Substitutions in an antibody Fv against an S4 domain from Bacillota

The site considered here poses a mixed chemical problem. The target is an RNA-binding S4 domain-containing protein from Bacillota, a small domain that offers an antibody an apolar patch on one helix, acidic side chains at the edge of that patch and in a nearby loop, and a strand in which a lysine sits among apolar and acidic neighbours. A binder has to bury the greasy part without leaving the charged groups unanswered. The structures and binding effects described below all come from model predictions; none is an experimental finding.

The binder is an antibody Fv, with H: marking heavy-chain residues and L: light-chain residues. Residues are numbered sequentially along each chain as shown.

Target sequence: MTDITITTEFIKLQDLLKLANLVGTGGEAKIVIQNGDVSVNGEVCTMRGKKIRPGDTVAFDGKELTVSYAD
Starting Fv, heavy and light chains: VH: EVQLVESGGGLVQPGGSLRLSCAASGFDYWPKRTHWVRQAPGKGLEWVASIYLTIGRTSYADSVKGRFTISADTSKNTAYLQMNSLRAEDTAVYYCARYDSENPSSLYYLLYWGQGTLVTVSS VL: DIQMTQSPSSLSASVGDRVTITCRASQSVDDNVAWYQQKPGKAPKLLIYSTSNLQSGVPSRFSGSRSGTDFTLTISSLQPEDFATYYCQQNDFFSTEITFGQGTKVEIK

Folding the sequences together gives this model.
Amino acid sequence: MTDITITTEFIKLQDLLKLANLVGTGGEAKIVIQNGDVSVNGEVCTMRGKKIRPGDTVAFDGKELTVSYAD
Amino acid sequence: EVQLVESGGGLVQPGGSLRLSCAASGFDYWPKRTHWVRQAPGKGLEWVASIYLTIGRTSYADSVKGRFTISADTSKNTAYLQMNSLRAEDTAVYYCARYDSENPSSLYYLLYWGQGTLVTVSS
Amino acid sequence: DIQMTQSPSSLSASVGDRVTITCRASQSVDDNVAWYQQKPGKAPKLLIYSTSNLQSGVPSRFSGSRSGTDFTLTISSLQPEDFATYYCQQNDFFSTEITFGQGTKVEIK
């Protein structure tokens, strides 16, 4: 499981997918999220503005990541 | 029964073009990712390209970038590999391959493979 | 590019031997490694995914493990039907690319 570090309290799901290079654009993020291709903490999430916080797990495109604070 | 069937292979001169097809049947859902893998005679496996079908996002091995194009027609459940500017080193059996629909956590673990289609690039 | 350096390139062993094949990744690939078996004239067959998970229908004599960037396929007791070429494969989290090792041919004496 790959860990993505953030320096903020949270990152929006759509922005996380771009940061992790899982999609190339916000438009791609919108499409895959609204299509139900993305899970947050084991459940499908269709909210591209979903706030992802340290300790959350996100899955997409056969890839799984956890978010943490940068120290 | 899940099946992948490649077609379109054959003999072509250097600089020529071919289009390979990968027809899929027996899947109960929209496939999210399809891959092409090739194997030159007596050589190992080489990944060539993949497409994430929902958004058409593609990736290519460096050896084929700019010459090969992967695409799909979801209404026909078929992926394609357009191969242009073919070279002798492109001679290989070309497989299409897909992940396990019952293990969706990995779109890059290739459970289903076609029988392969031979491409020979020779004068 | 991530390279997978597979060793040995070939080996000969007797039925019943323990066989070990190693792939080294040129950088971290987490647990994102699979192993395939290929017999002559056939498409590859998935054996192990995510480093150590045995694919359904694969005999339990096959196992996978990891130490850092070194990945190992083990056949605990080689059988005559295990004559084949074996490939490791990685899929890097930060790209959509796949890389195979160059293969290991297992010959049974």

In the starting model, the heavy chain covers the helix and the acidic groups. H:I55 lies against target E28, I31 and V32, H:T54 against N35, H:K32 forms a salt bridge with D37, and H:R33 forms one with D61. H:Y52 and H:Y108 hydrogen-bond to D37 and D61 respectively, while H:R57 reaches the backbone of N21 and L22. On the light chain, L:F93 sits among T2, L22, K63 and L65. This design is the first baseline.

The first candidate carries H:S101K, in the third heavy-chain loop. S101 has no steady contact with the target. The candidate scores level with the baseline, which is therefore kept. K101 finds no steady partner either, so the added charge probably stays outside the interface. A backbone hydrogen bond from L:D92 to target K63 disappears, with no visible effect on the ranking.

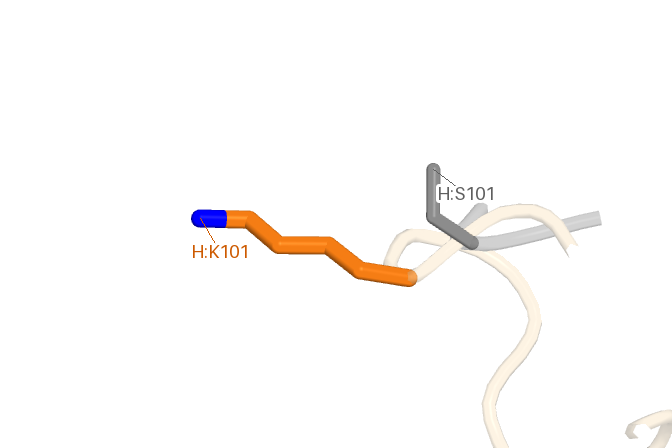
Close-up of H:S101K, with the old side chain in gray and the new one in orange; target residues are blue in these views, but none is close enough to be drawn here. These views use one predicted model apiece and draw its polar contacts as dashes; only those that persist from model to model count as bonds in the text.

The second candidate combines H:Y52H with L:D30G. Y52 hydrogen-bonds to target D37 and packs against F60 and D61, while the D30 side chain bonds to the backbone of M1. As a predicted binder the pair is neither better nor poorer than the baseline, which stays in place. H52 keeps only the packing on F60, and G30 has no steady contact. L:F94 gains contact with A20, which may offset part of the loss, though the contacts do not settle the matter.

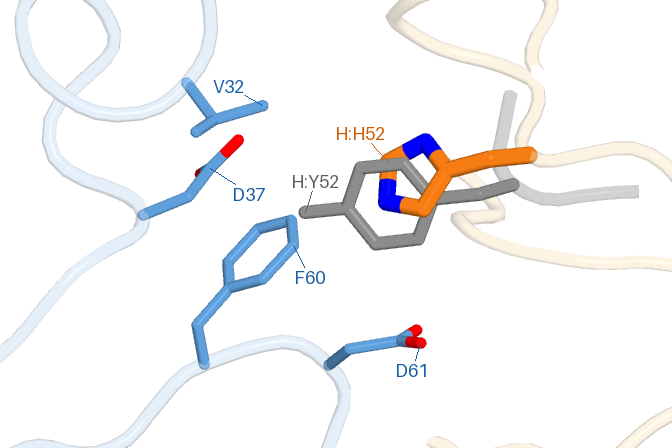
Close-up of H:Y52H, with target residues V32, D37, F60 and D61.

H:R33G follows, in the first heavy-chain loop, where R33 forms a salt bridge with target D61. The candidate is far inferior by the score, and the baseline is unchanged. The model does not place G33 reliably, so its new surroundings cannot be read. The likely reason is simple: glycine has no charge with which to answer the aspartate.

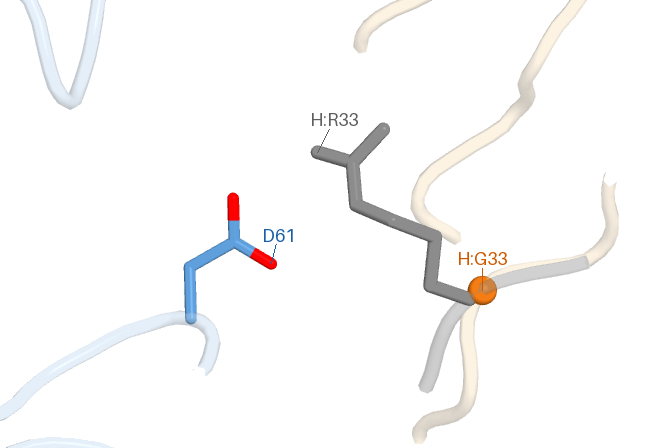
Close-up of H:R33G, with the variant laid onto the earlier design's pose and target residue D61 shown.

The next candidate carries H:T54L, in the second heavy-chain loop. T54 packs only against target N35, at the end of the helical patch. The substitution is predicted to stabilize the complex, a plain gain, and T54L enters the baseline. L54 keeps the contact with N35 and adds I31 and V32. A larger, apolar side chain probably suits these two apolar neighbours better than threonine does.

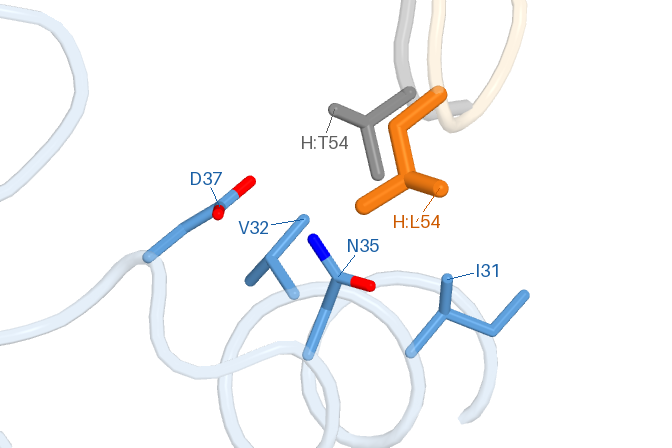
Close-up of H:T54L, with target residues I31, V32, N35 and D37.

Two substitutions are then made together, H:S101K and L:T96D. S101 again has no steady contact, and T96, in the third light-chain loop, lies only at the margin of target D61 and K63. The pair is a better predicted binder than the baseline by a plain margin, and both changes are carried forward. K101 still touches nothing steadily, whereas D96 forms a salt bridge with K63, at the price of sitting near the like charge of D61. H:R57 also loses its packing on V23. Since S101K alone makes no difference in the starting design, T96D is the likelier source of the gain, although it is not tested by itself.

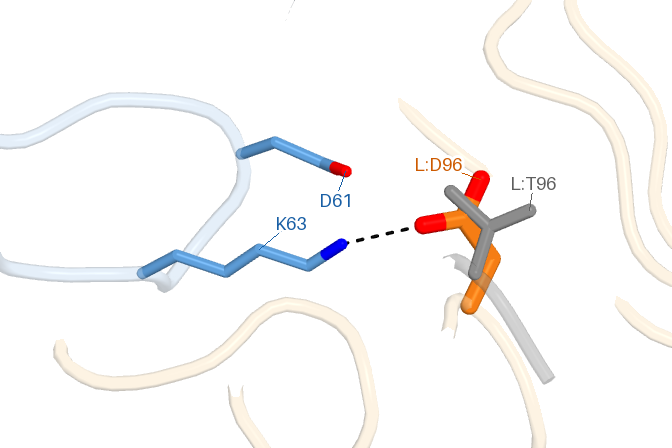
Close-up of L:T96D, with target residues D61 and K63.

H:L107G alters the third heavy-chain loop, where L107 packs on target D61. The candidate scores below the baseline, a plain loss, and is not kept. G107 makes only marginal contact with G62, and a regained backbone hydrogen bond from L:S95 to K63 does not make up the difference. The missing side chain, and the contact surface that goes with it, is the probable cause.

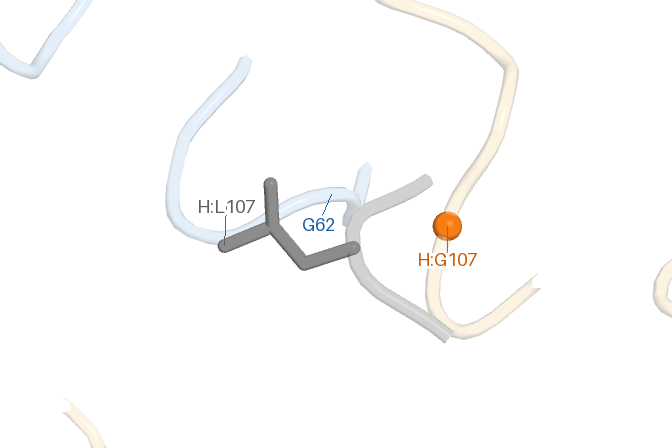
Close-up of H:L107G, with the old binder laid onto the new pose and target residue G62 shown.

H:K32P and H:L54T come next as a pair. In the baseline, K32 packs on target D37, and L54 covers I31, V32 and N35. Together they are predicted to destabilize the complex severely, and neither is retained. P32 has no steady contact; T54 keeps N35 and gains a hydrogen bond to D37, but gives up I31 and V32. Both the lost positive charge and the lost apolar cover may contribute, and this candidate cannot divide the blame.

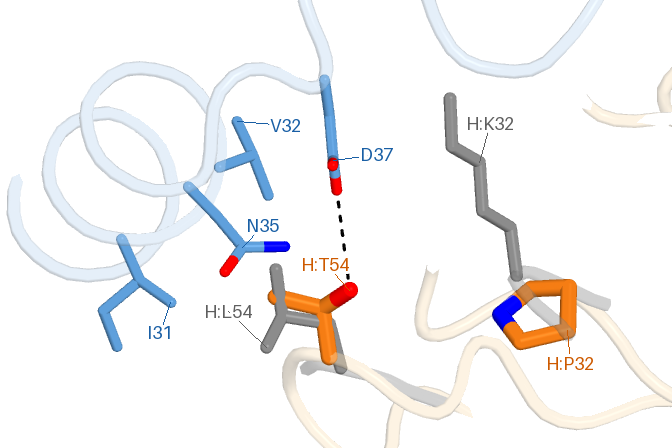
Close-up of H:L54T and H:K32P, with target residues I31, V32, N35 and D37.

H:K32N changes the first of those positions alone, again removing a lysine that packs on target D37. The predicted binding is greatly diminished, and the baseline stands. N32 makes no steady contact, and the disturbance extends further: H:Y108 loses both its hydrogen bond to D61 and its packing there, while H:L107 moves from D61 to G62. Asparagine is shorter than lysine and uncharged, which probably leaves D37 poorly answered.

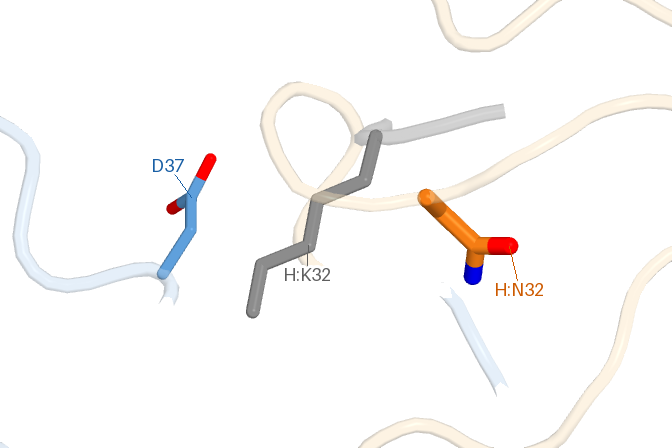
Close-up of H:K32N, with target residue D37.

The following candidate joins H:K32L to H:R57L. K32 packs on target D37, and the side chain of R57 hydrogen-bonds to the backbone of N21. By the score, the pair is far inferior to the baseline, which does not change. Neither leucine is placed with confidence. Both substitutions replace a positive, polar side chain with an apolar one that cannot form a salt bridge or a side-chain hydrogen bond, but the share owed to R57L remains unknown.

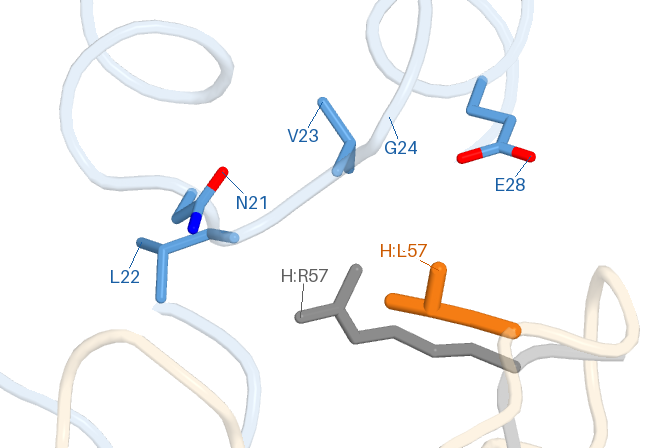
Close-up of H:R57L, with target residues N21, L22, V23, G24 and E28.

H:L107Y is paired with L:F93L. L107 packs on target D61; F93 packs on T2, L22, K63 and L65, and its backbone hydrogen-bonds to K63. The candidate falls far below the baseline and is set aside. Y107 touches both D61 and G62, so contact is not lost there, while L93 retains only T2. The smaller, non-aromatic side chain at position 93 may therefore matter more, though the two effects are not separated.

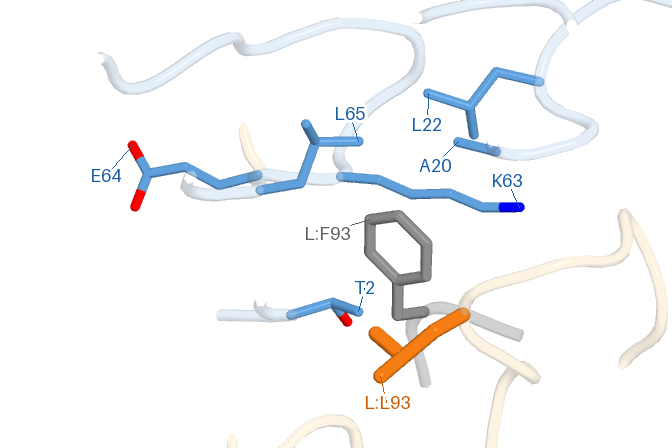
Close-up of L:F93L, with target residues T2, A20, L22, K63, E64 and L65.

H:R33Y and L:D30S are tried together. R33 packs on target D61 and forms a salt bridge with it, and D30 hydrogen-bonds to the backbone of M1. This is a much poorer predicted binder, and the baseline is kept. Neither new residue has a dependable position in the model. Tyrosine, like the glycine tried earlier at position 33, lacks the positive charge that D61 appears to call for; any part played by D30S is unresolved.

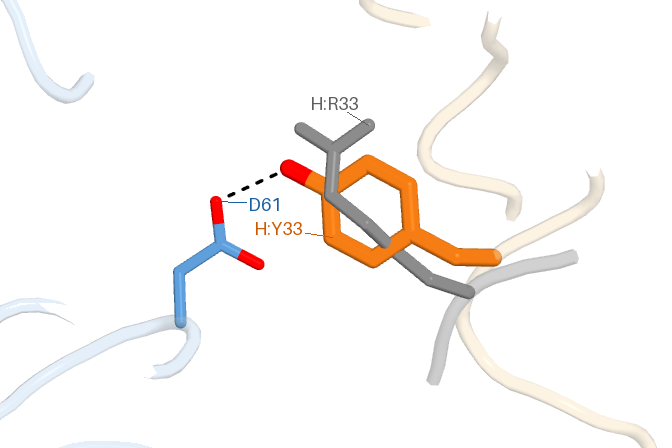
Close-up of H:R33Y, with target residue D61.

H:I55N alters the residue that packs on target E28, I31 and V32. The substitution is predicted to diminish binding strongly, and the baseline remains. N55 cannot be located with confidence, so no replacement contacts can be described. A polar amide is probably a poor exchange for an apolar side chain against I31 and V32.

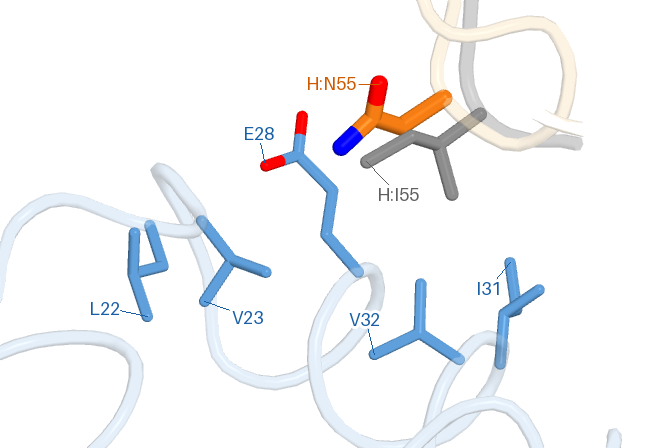
Close-up of H:I55N, with target residues L22, V23, E28, I31 and V32.

In the next candidate, H:I55T accompanies L:F93Y. I55 covers the same helical residues, and F93 occupies its pocket of T2, L22, K63 and L65. The complex is predicted to be heavily destabilized, and the baseline is retained. Both new side chains are uncertainly placed. Each adds a hydroxyl group to an apolar setting, which may be unfavourable, but the contacts do not show which change costs more.

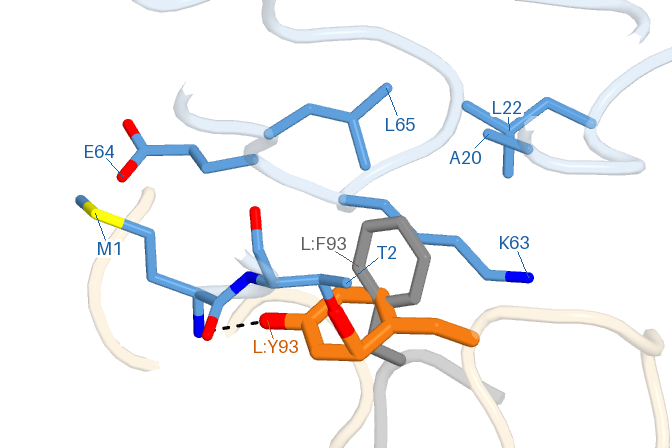
Close-up of L:F93Y, with target residues M1, T2, A20, L22, K63, E64 and L65.

H:I55N returns, now with L:F93E. The old residues again pack on the helix and around target K63. The candidate scores far below the baseline and is not adopted. Neither N55 nor E93 has a trustworthy position. I55N is already very costly alone, so the result says little about F93E, even though a charged side chain seems ill suited to T2, L22 and L65.

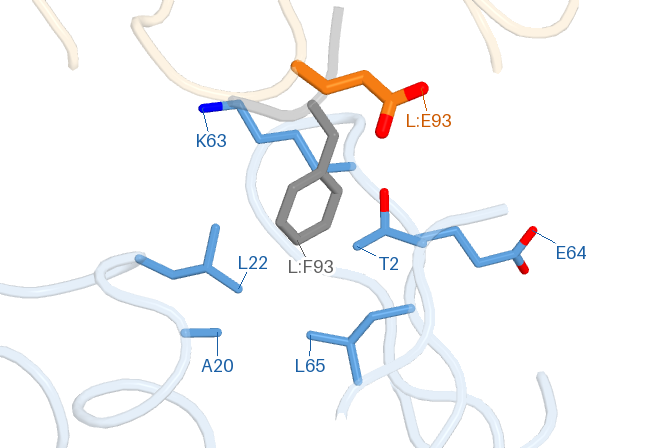
Close-up of L:F93E, with the variant laid onto the earlier design's pose and target residues T2, A20, L22, K63, E64 and L65 shown.

L:N32R changes the first light-chain loop at a position where N32 has no steady contact with the target. The candidate is superior by the score, a plain improvement, and the arginine joins the baseline. R32 hydrogen-bonds through its side chain to the backbone of target G62. Its greater length probably allows it to reach a partner that asparagine does not.

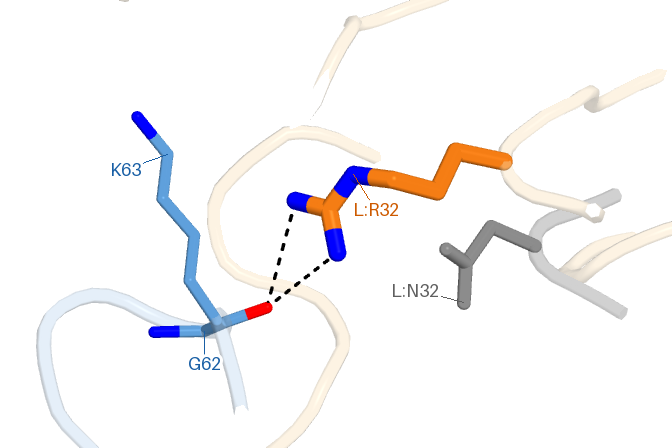
Close-up of L:N32R, with target residues G62 and K63.

This candidate is the best of the series. It carries H:T54L, H:S101K, L:T96D and L:N32R, and is predicted to be a far better binder than the starting design, with moderate confidence in the modelled interface.

Final Fv, heavy and light chains: VH: EVQLVESGGGLVQPGGSLRLSCAASGFDYWPKRTHWVRQAPGKGLEWVASIYLLIGRTSYADSVKGRFTISADTSKNTAYLQMNSLRAEDTAVYYCARYDKENPSSLYYLLYWGQGTLVTVSS VL: DIQMTQSPSSLSASVGDRVTITCRASQSVDDRVAWYQQKPGKAPKLLIYSTSNLQSGVPSRFSGSRSGTDFTLTISSLQPEDFATYYCQQNDFFSDEITFGQGTKVEIK

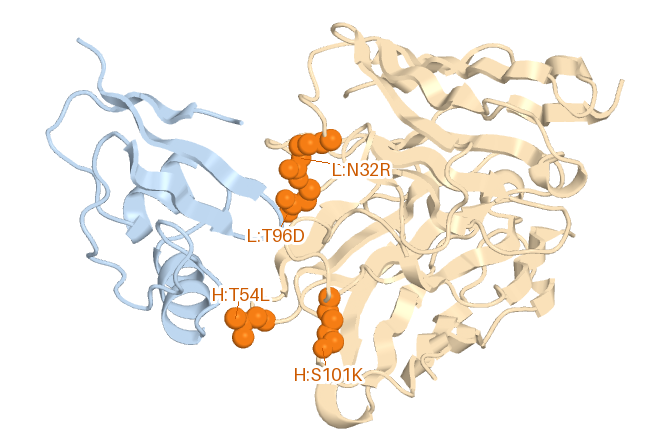
The whole final complex, with the target in pale blue, the binder in pale orange and the side chains that differ from the start as orange spheres.

Taken together, the predictions favor a binder that matches each part of this surface in kind. Against the helix, H:55 calls for an apolar side chain such as isoleucine, since every candidate with asparagine or threonine there falls far behind, and leucine at H:54 extends that cover over I31 and V32. Facing the acidic groups, lysine at H:32 and arginine at H:33 are best left alone: all the uncharged replacements tried lose heavily, although only K32N and R33G are tested singly. H:L107 should keep a side chain of some size, as glycine is worse. On the light chain, arginine at L:32 is favored for reaching G62, and aspartate at L:96 probably helps by pairing with K63. Phenylalanine at L:93 looks worth keeping, and so does arginine at H:57, but their replacements appear only alongside other changes, so the evidence is weaker. H:S101 tolerates lysine without clear benefit, and the pair Y52H and D30G costs little in the starting design. What the predictions advise against is polar substitution over the helix and the loss of positive charge opposite D37 and D61.